The target was a DUF3088 family protein from Alphaproteobacteria.

Target sequence: MKDQLFILAAPFPDGGFDWYCNDCATLEGAMLVNPHWVDKIDVRRVAFPRPRQEIVDLVGPDWQGCPMLVMDKDRAPGDAIIVGDYAILQDVRAIGRALTSRHGGAGPHP

Starting nanobody, numbered sequentially along the chain: QVQLVESGGGLVQVGGSLRLSCVVSGSVSFIGTIGWYRQAPGKRREMVADISFGGSTNYAGSVKGRFTISRDNAKKTSYLQMNNVKPEDTGVYYCRLATDKDYWGQGTQVTVSS

Folding the sequences together gives this model.
Amino acid sequence: MKDQLFILAAPFPDGGFDWYCNDCATLEGAMLVNPHWVDKIDVRRVAFPRPRQEIVDLVGPDWQGCPMLVMDKDRAPGDAIIVGDYAILQDVRAIGRALTSRHGGAGPHP
Amino acid sequence: QVQLVESGGGLVQVGGSLRLSCVVSGSVSFIGTIGWYRQAPGKRREMVADISFGGSTNYAGSVKGRFTISRDNAKKTSYLQMNNVKPEDTGVYYCRLATDKDYWGQGTQVTVSS
């Protein structure tokens, strides 16, 4: 399975205002810097409201927070959380490092 | 950093009442849906109740009519009023704030004694 990167589609309405997710926006920017990632990963932009069914169908209802990188568990970095047959990362900097390590390109500046 | 802290758990007799509180602190907007989940020994964590920012509520069938969820948005706090408690209500109660991310509390123990 290709790596699955879940990002909240922006803008999204909530509580009477329009928003974007800060960490999702960071990864959108990282993808602009790393255009070759488009052929290496599946980027899935999901709507803000719960349930986020594309995520739930893959890793269950307990982990729906975005951004989320979902990988096969046998090739996952050691700091990933194991959920069934998959490994997930939800920390934006860990996601950036994992994408760079797995697919090359520019990573998050320390 | 975001923290969710539950309080109000403890020992309660069958048919009694408890009120749980969850206070959310840190650099997070309290606009998301806040909810209560519970886990009995040897069981999966399950939804008890949740409440949207606008006040829409959902309840598990096993607690409907006995439990009431509320929120005070100014205090970033959710309350779970547990009335007419039963032995099957025993477990660790967690609060969850669902925004762009999922935030979970550490849990508070509720034990219903006969």
């Amino acid at each position: 399975m290709k790596d699955q990167l879940f990002i909240l589609a922006a803008p999204f309405p909530d509580g009477g205002f329009d928003w974007y997710c800060n960490d999702c926006a960071t990864l959108e920017g990282a993808m602009l810097v790393n255009p070759h990632w488009v052929d290496k990963i599946d980027v899935r932009r999901v709507a803000f409201p719960r349930p986020r069914q594309e995520i739930v169908d893959l890793v269950g209802p307990d982990w729906q927070g975005c951004p989320m990188l979902v990988m096969d568990k046998d090739r996952a970095p050691g700091d990933a959380i194991i959920v069934g047959d998959y490994a997930i990362l939800q920390d934006v900097r860990a996601i950036g490092r994992a994408l760079t390590s797995r697919h090359g390109g520019a990573g998050p500046h320390p | 950093q975001v923290q969710l802290v539950e309080s109000g758990g403890g020992l309660v007799q069958v048919g009694g009442s408890l009120r749980l509180s969850c206070v959310v602190s840190g650099s997070v907007s309290f606009i998301g849906t806040i909810g209560w989940y519970r886990q009995a020994p040897g069981k999966r964590r399950e939804m008890v109740a949740d409440i949207s920012f606008g006040g829409s509520t959902n309840y598990a069938g096993s607690v409907k009519g006995r439990f009431t969820i509320s929120r005070d948005n100014a205090k970033k706090t959710s309350y779970l009023q547990m009335n007419n408690v039963k032995p099957e209500d025993t477990g660790v109660y967690y609060c969850r704030l669902a925004t762009d991310k999922d935030y979970w509390g550490q849990g508070t123990q509720v034990t219903v004694s006969s």

All structures and binding effects described here were computed, not measured.

## Mutant 1: Lys101

The mutant with arginine in place of the binder's Lys101, in CDR3, was predicted to bind more weakly than the parent sequence, and was dropped. Lysine had formed a salt bridge with target Asp23 and a backbone hydrogen bond to target Arg50. With arginine, no reliable pose emerged. The charge was unchanged, so the site may have been sensitive to the size or shape of the charged group.

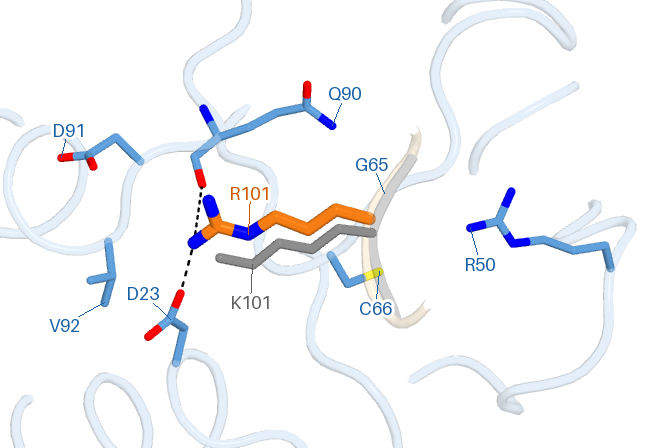
Arginine (orange) in place of binder Lys101 (gray), with target residues including Asp23 and Arg50 in blue. Throughout, dashed lines are the polar contacts of just the one model drawn; the text goes by what most predictions agree on, which may be fewer bonds.

## Mutant 2: Phe30

The binder bearing tyrosine in place of Phe30, in CDR1, outperformed the parent sequence in the predictions. Phenylalanine had made no lasting contact, whereas tyrosine hydrogen-bonded to target Asp14 and packed against Asp14 and Gly15. The added hydroxyl probably anchored the ring by giving the acidic residue a partner. This mutant became the parent sequence.

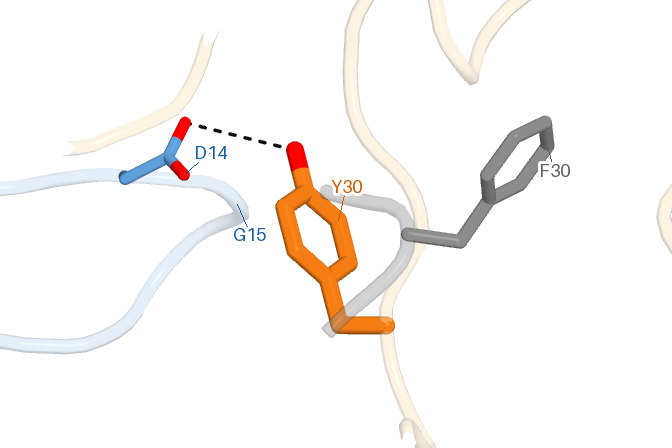
Tyrosine in place of binder Phe30, with target Asp14 and Gly15.

## Mutant 3: Asp100

Leucine in place of Asp100, in CDR3, was judged likely to be detrimental to binding, and was not kept. Aspartate had packed against target Leu8 and Cys21, while its backbone hydrogen-bonded to target Arg52 and the backbone of Cys66. Leucine might have seemed suited to those nonpolar neighbors, but the binder found no dependable pose. Perhaps a wholly hydrophobic side chain fitted poorly among so many polar groups.

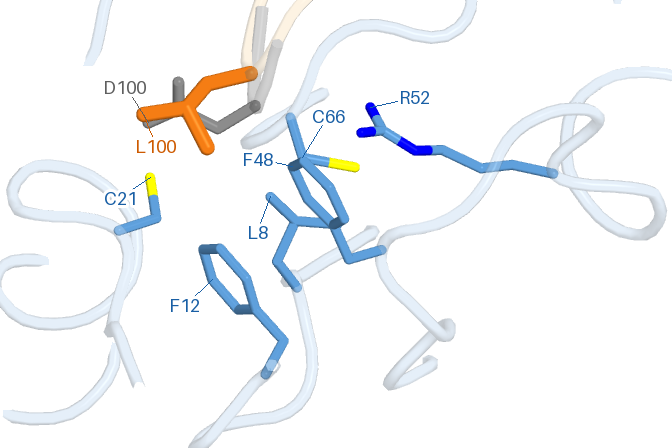
Leucine in place of binder Asp100, with target Leu8, Cys21, Arg52 and Cys66.

## Mutant 4: Arg96, Asp100 and Lys101

A CDR3 mutant with serine in place of Arg96, tyrosine in place of Asp100 and leucine in place of Lys101 was expected to bind far more weakly than the parent sequence. Its placement on the target was uncertain. Serine removed a positive charge near target Arg50, but leucine could not keep the salt bridge to target Asp23, and tyrosine added bulk where aspartate had met target Leu8 and Cys21. The blame could not be divided, and all three were discarded.

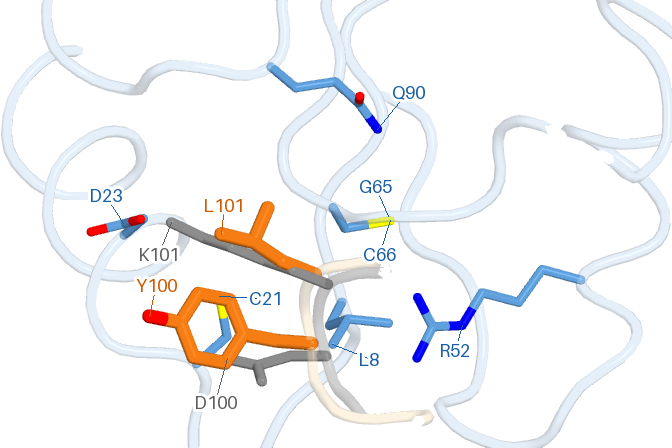
Tyrosine and leucine in place of binder Asp100 and Lys101, with target Leu8, Cys21 and Asp23.

## Mutant 5: Tyr30, Thr33 and Asp100

The binder bearing phenylalanine in place of Tyr30, isoleucine in place of Thr33 and glutamate in place of Asp100 underperformed the parent sequence in the modelling, and was set aside. Glutamate preserved aspartate's contacts, and neither residue at CDR1 position 33 engaged the target. The visible loss was at position 30, which let go of target Asp14 and Gly15. That was a plausible cause, though this mutant did not isolate it.

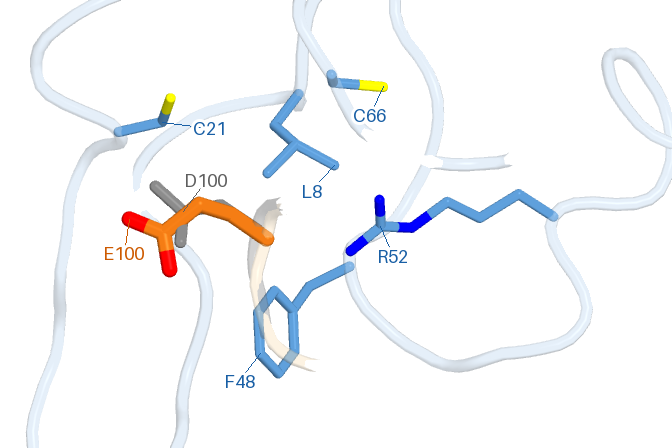
Glutamate in place of binder Asp100, with target Leu8, Cys21, Arg52 and Cys66.

## Mutant 6: Ala98

Glutamine in place of Ala98, in CDR3, was computed to be beneficial for binding. Both residues packed against target Arg50, but contacts shifted elsewhere. The binder's framework Arg45 gained a salt bridge to target Asp62, and binder Arg96 gained hydrogen bonds to the target backbone at Pro61 and Asp62, although Tyr30 stopped packing on target Asp14. The longer side chain may have adjusted how the binder sat. The swap joined Tyr30 in the parent sequence.

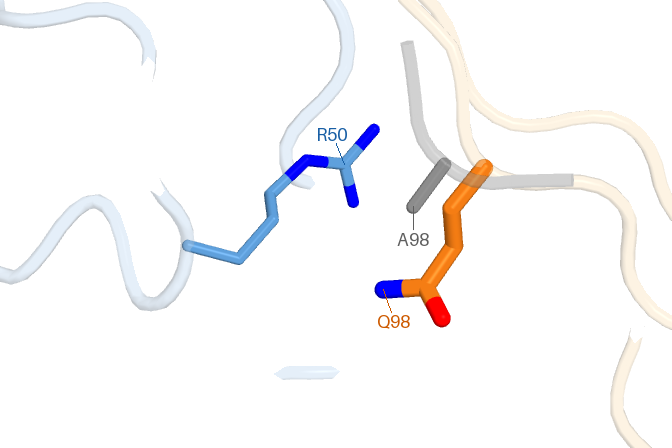
Glutamine in place of binder Ala98, with target Arg50.

## Mutant 7: Gly54

The mutant with phenylalanine in place of Gly54, in CDR2, was predicted to show weaker binding than the parent sequence, and went no further. Neither residue touched the target consistently, so the contacts did not explain the result.

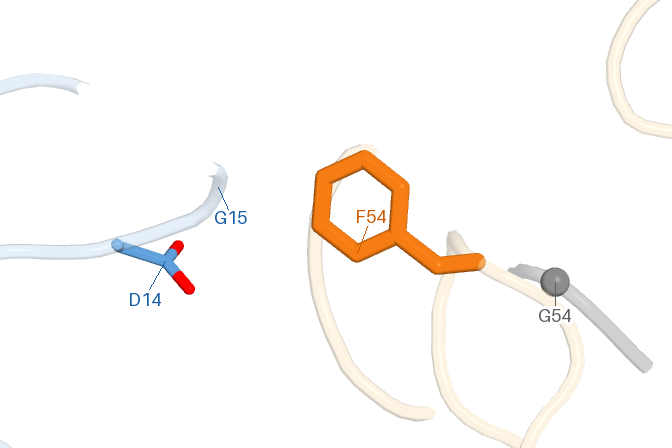
Phenylalanine in place of binder Gly54, with target Asp14 and Gly15.

## Mutant 8: Arg96, Gln98 and Lys101

The binder bearing serine in place of Arg96, asparagine in place of Gln98 and asparagine in place of Lys101 fell short of the parent sequence in predicted binding. Asn98 still packed on target Arg50, and Asn101 kept its backbone bond there, but the salt bridge to target Asp23 vanished. Ser96 no longer reached target Pro61 or Asp62, and framework Arg45 and Trp104 also released Asp62. New contacts from binder Tyr30 and Asp102 apparently did not compensate, and the swaps were dropped.

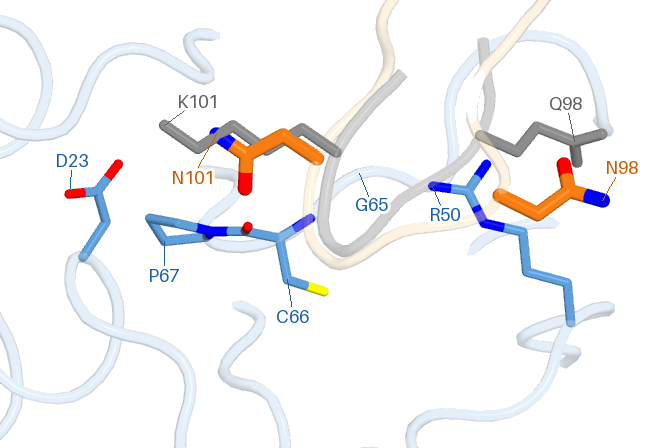
Asparagines in place of binder Gln98 and Lys101, with target Asp23 and Arg50.

## Mutant 9: Arg96

Proline in place of Arg96 was likely detrimental to binding, according to the prediction, and arginine stayed. Proline made no stable contact, giving up the hydrogen bonds to the target backbone at Pro61 and Asp62. Binder Arg45 and Trp104 again lost Asp62, while Tyr30 and Asp102 gained some packing. Arginine's reach toward this loop seemed to be worth the cost of lying near the positively charged target Arg50.

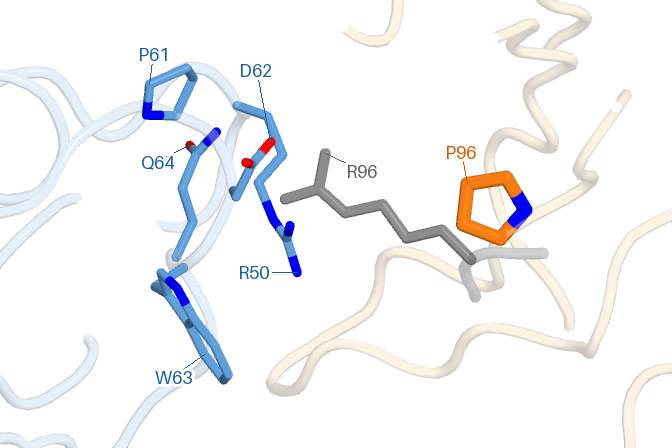
Proline in place of binder Arg96, with target Arg50, Pro61 and Asp62.

## Mutant 10: Asp102

The mutant with asparagine in place of Asp102, in CDR3, was expected to show much weaker binding than the parent sequence, and was discarded. Aspartate had formed a salt bridge with target Arg50 and hydrogen bonds to the target backbone at Gln64 and Gly65. Asparagine has nearly the same shape but is neutral, and it left no trustworthy pose. The negative charge was probably central to holding the loop on the target.

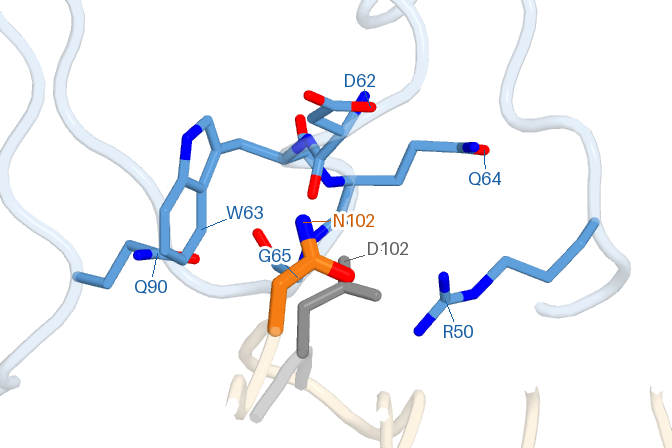
Asparagine in place of binder Asp102, laid onto the earlier design's pose, with target Arg50, Gln64 and Gly65.

## Mutant 11: Gln98, Thr99 and Asp100

The binder bearing tyrosine in place of Gln98, glycine in place of Thr99 and serine in place of Asp100 was predicted to outperform the parent sequence. Tyr98 packed on target Arg50, and the Gly99 backbone bonded to Arg52 as well as Arg50. Ser100 lost target Leu8 but kept the Cys21 packing and the backbone bonds to Arg52 and Cys66. Binder Tyr30 gained contacts with target Asp14 and Gly15, while Arg96 and Trp104 lost some with target Asp62.

Smaller side chains may have let CDR3 settle closer, though no swap could be credited alone. All three entered the parent sequence.

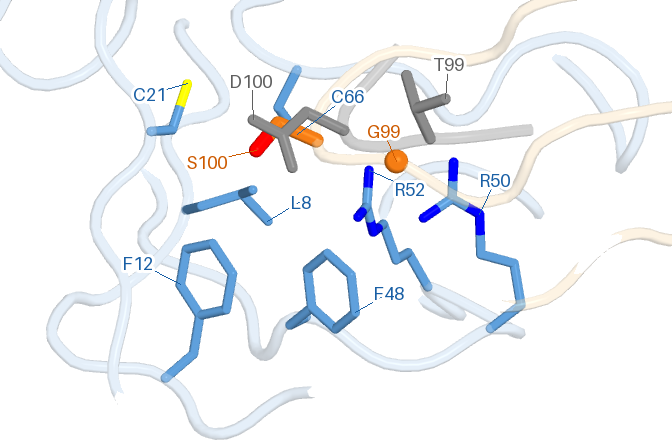
Glycine and serine in place of binder Thr99 and Asp100, with target Cys21, Arg50, Arg52 and Cys66.

## Mutant 12: Tyr98

Phenylalanine in place of Tyr98 was modelled as unfavorable for binding, so tyrosine remained. The ring still packed against target Arg50, but binder Arg96 lost its hydrogen bond to the backbone of target Pro61. As with the move from alanine to glutamine, a polar tip seemed helpful here, perhaps by influencing how the loop sat.

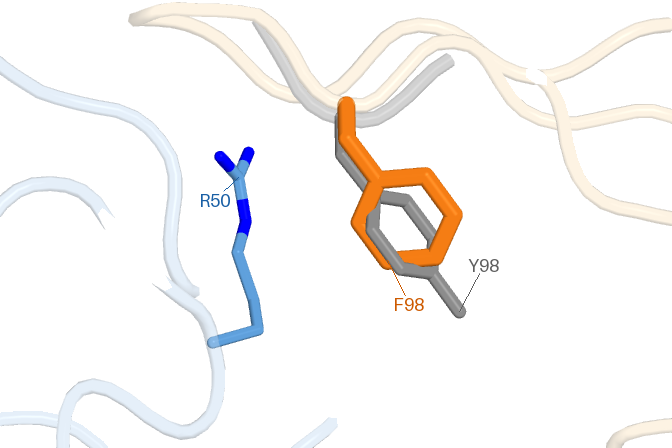
Phenylalanine in place of binder Tyr98, with target Arg50.

## Mutant 13: Ser52

The mutant with aspartate in place of the binder's Ser52, in CDR2, was predicted to bind on par with the parent sequence. Neither side chain engaged the target, so the new charge presumably had no partner to attract or repel. The swap was not adopted.

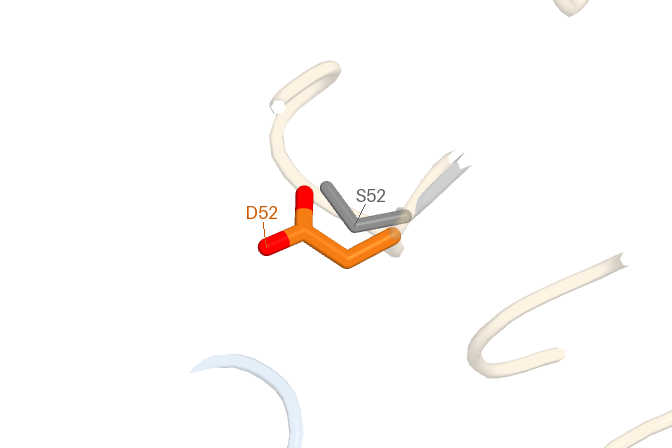
Aspartate in place of binder Ser52, with no target residue close enough to draw.

## Mutant 14: Tyr30, Gly99 and Ser100

The binder bearing leucine in place of Tyr30, aspartate in place of Gly99 and glycine in place of Ser100 fell far below the parent sequence in the predictions, and was dropped. It took a different pose. Leu30 only grazed target Trp19, Gly100 only brushed target Asn22, and Asp99 held no contact. The hydrogen bonds these positions had made to target Asp14, Gly15, Arg50, Arg52 and Cys66 were gone. Disturbing CDR1 and CDR3 together may have left too little to hold the original orientation.

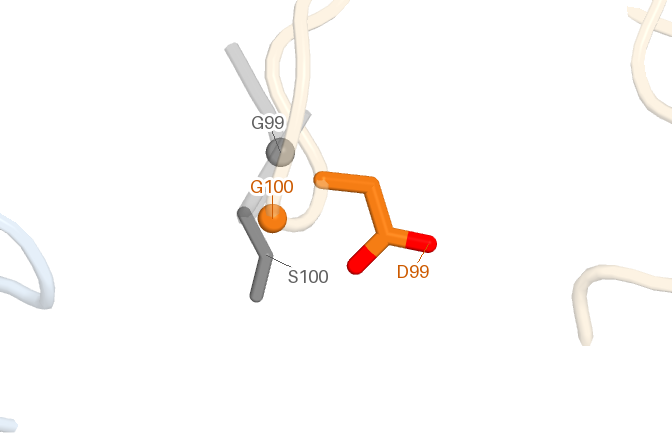
Aspartate and glycine in place of binder Gly99 and Ser100, with the old binder laid onto the new pose and no target residue close enough to draw.

## Mutant 15: Gly99

Arginine in place of Gly99 was judged likely to be strongly detrimental to binding, and was not kept. The backbone bonds to target Arg50 and Arg52 survived, but binder Tyr30 lost its bond to target Gly15 and its packing on Trp19. A long, positive side chain beside the target's arginines plausibly brought crowding and repulsion.

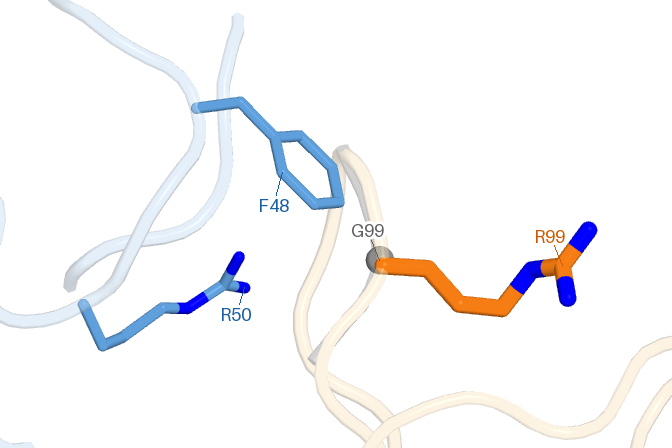
Arginine in place of binder Gly99, with target Phe48 and Arg50.

## Mutant 16: Gly99

The mutant with aspartate in place of Gly99 was expected to bind more weakly than the parent sequence, so glycine stayed. The backbone bonds again held, and the binder even gained contacts, from Asp102 to target Trp63 and Gln90 and from Trp104 to target Asp62. The contacts therefore did not account for the decline. Since both charges fared worse, glycine's small size or backbone freedom may have mattered, with the positive charge adding a further penalty.

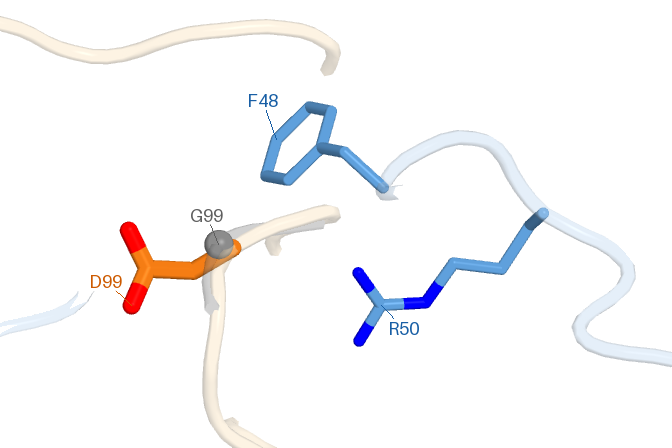
Aspartate in place of binder Gly99, with target Phe48 and Arg50.

## Mutant 17: Tyr30

The binder bearing phenylalanine in place of Tyr30 greatly underperformed the parent sequence in the modelling, and was discarded. Tyrosine had hydrogen-bonded to target Asp14 and the Gly15 backbone, and packed against both and Trp19. Phenylalanine kept none of this, although binder Ile31 now packed on Trp19. With only the hydroxyl removed, the result suggested that the ring's packing depended on its hydrogen bonds.

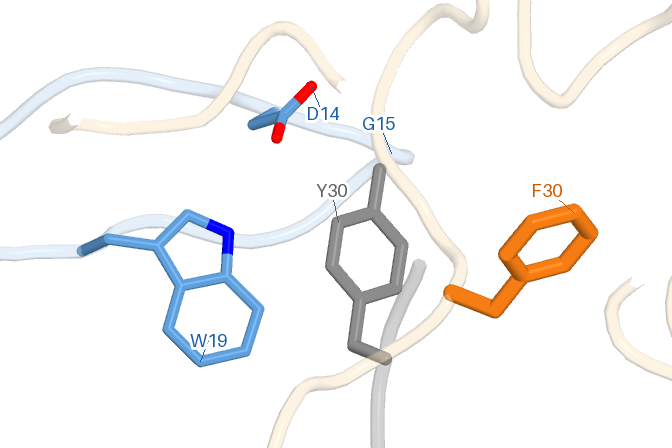
Phenylalanine in place of binder Tyr30, with target Asp14, Gly15 and Trp19.

## Mutant 18: Tyr30

Tryptophan in place of Tyr30 was computed to be very harmful to binding, and tyrosine was retained. Like phenylalanine, it made no lasting contact, while binder Ile31 packed on target Trp19. Tryptophan can donate a hydrogen bond, but its ring nitrogen was probably in the wrong place to stand in for the hydroxyl.

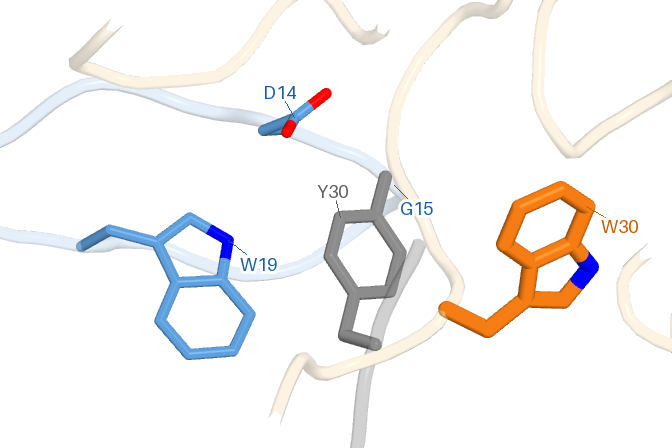
Tryptophan in place of binder Tyr30, with target Asp14, Gly15 and Trp19.

## Mutant 19: Val28, Gly54 and Ser56

The mutant with isoleucine in place of Val28, phenylalanine in place of Gly54 and asparagine in place of Ser56 was predicted to bind about as well as the parent sequence. Position 28 in CDR1 and position 56 in CDR2 stayed out of steady contact. Phe54 packed on target Gly15 this time, but brought no evident gain in this combination. None of the swaps was carried forward.

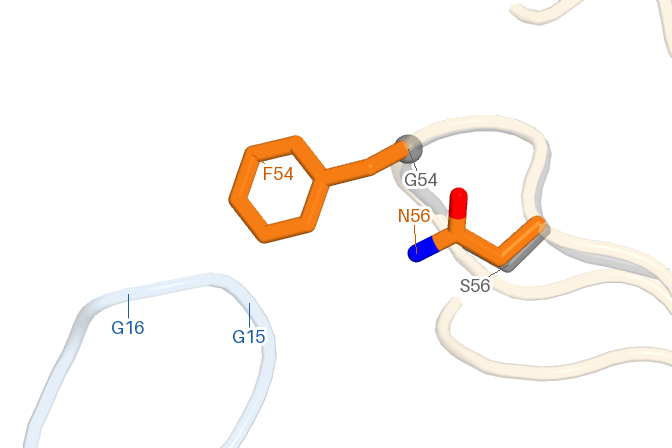
Phenylalanine and asparagine in place of binder Gly54 and Ser56, with target Gly15 and Gly16.

The best design overall was mutant 11, with tyrosine in place of Phe30, tyrosine in place of Ala98, glycine in place of Thr99 and serine in place of Asp100. It was predicted to bind far better than the starting nanobody, with moderate confidence in the modelled interface.

Final sequence: QVQLVESGGGLVQVGGSLRLSCVVSGSVSYIGTIGWYRQAPGKRREMVADISFGGSTNYAGSVKGRFTISRDNAKKTSYLQMNNVKPEDTGVYYCRLYGSKDYWGQGTQVTVSS

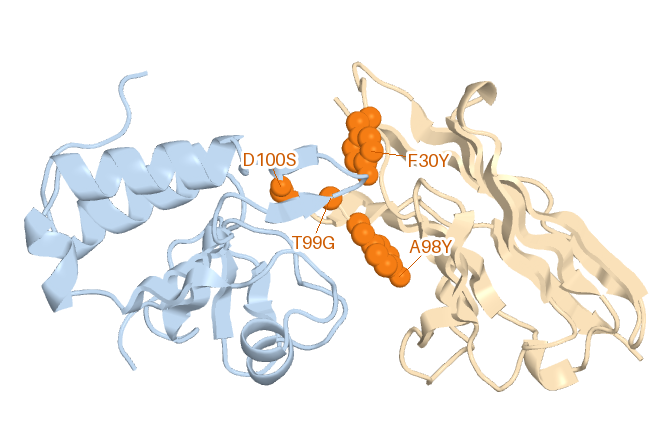
The final complex, with the target in pale blue, the binder in pale orange and the side chains that differ from the start as orange spheres.

The predictions favored a binder whose CDR3 lay along target Arg50 and Arg52, with charges matched to their partners: aspartate at 102 for target Arg50, lysine at 101 for target Asp23, and arginine at 96 to reach the backbone of target Pro61. Between them, they favored a polar-tipped residue at 98, best tyrosine in combination with glycine at 99 and a small polar residue at 100, so that the loop's backbone could bond to the target. In CDR1 they called specifically for tyrosine at 30, facing target Asp14, Gly15 and Trp19. Framework Arg45 and Trp104 added contacts to target Asp62.

They disfavored losing the hydroxyl at 30 or 98, placing a charge at 99, putting a bulky hydrophobic residue at 100, or removing Arg96. Even conservative swaps at 101 and 102 were predicted to weaken binding, and the CDR2 swaps tried offered no predicted gain.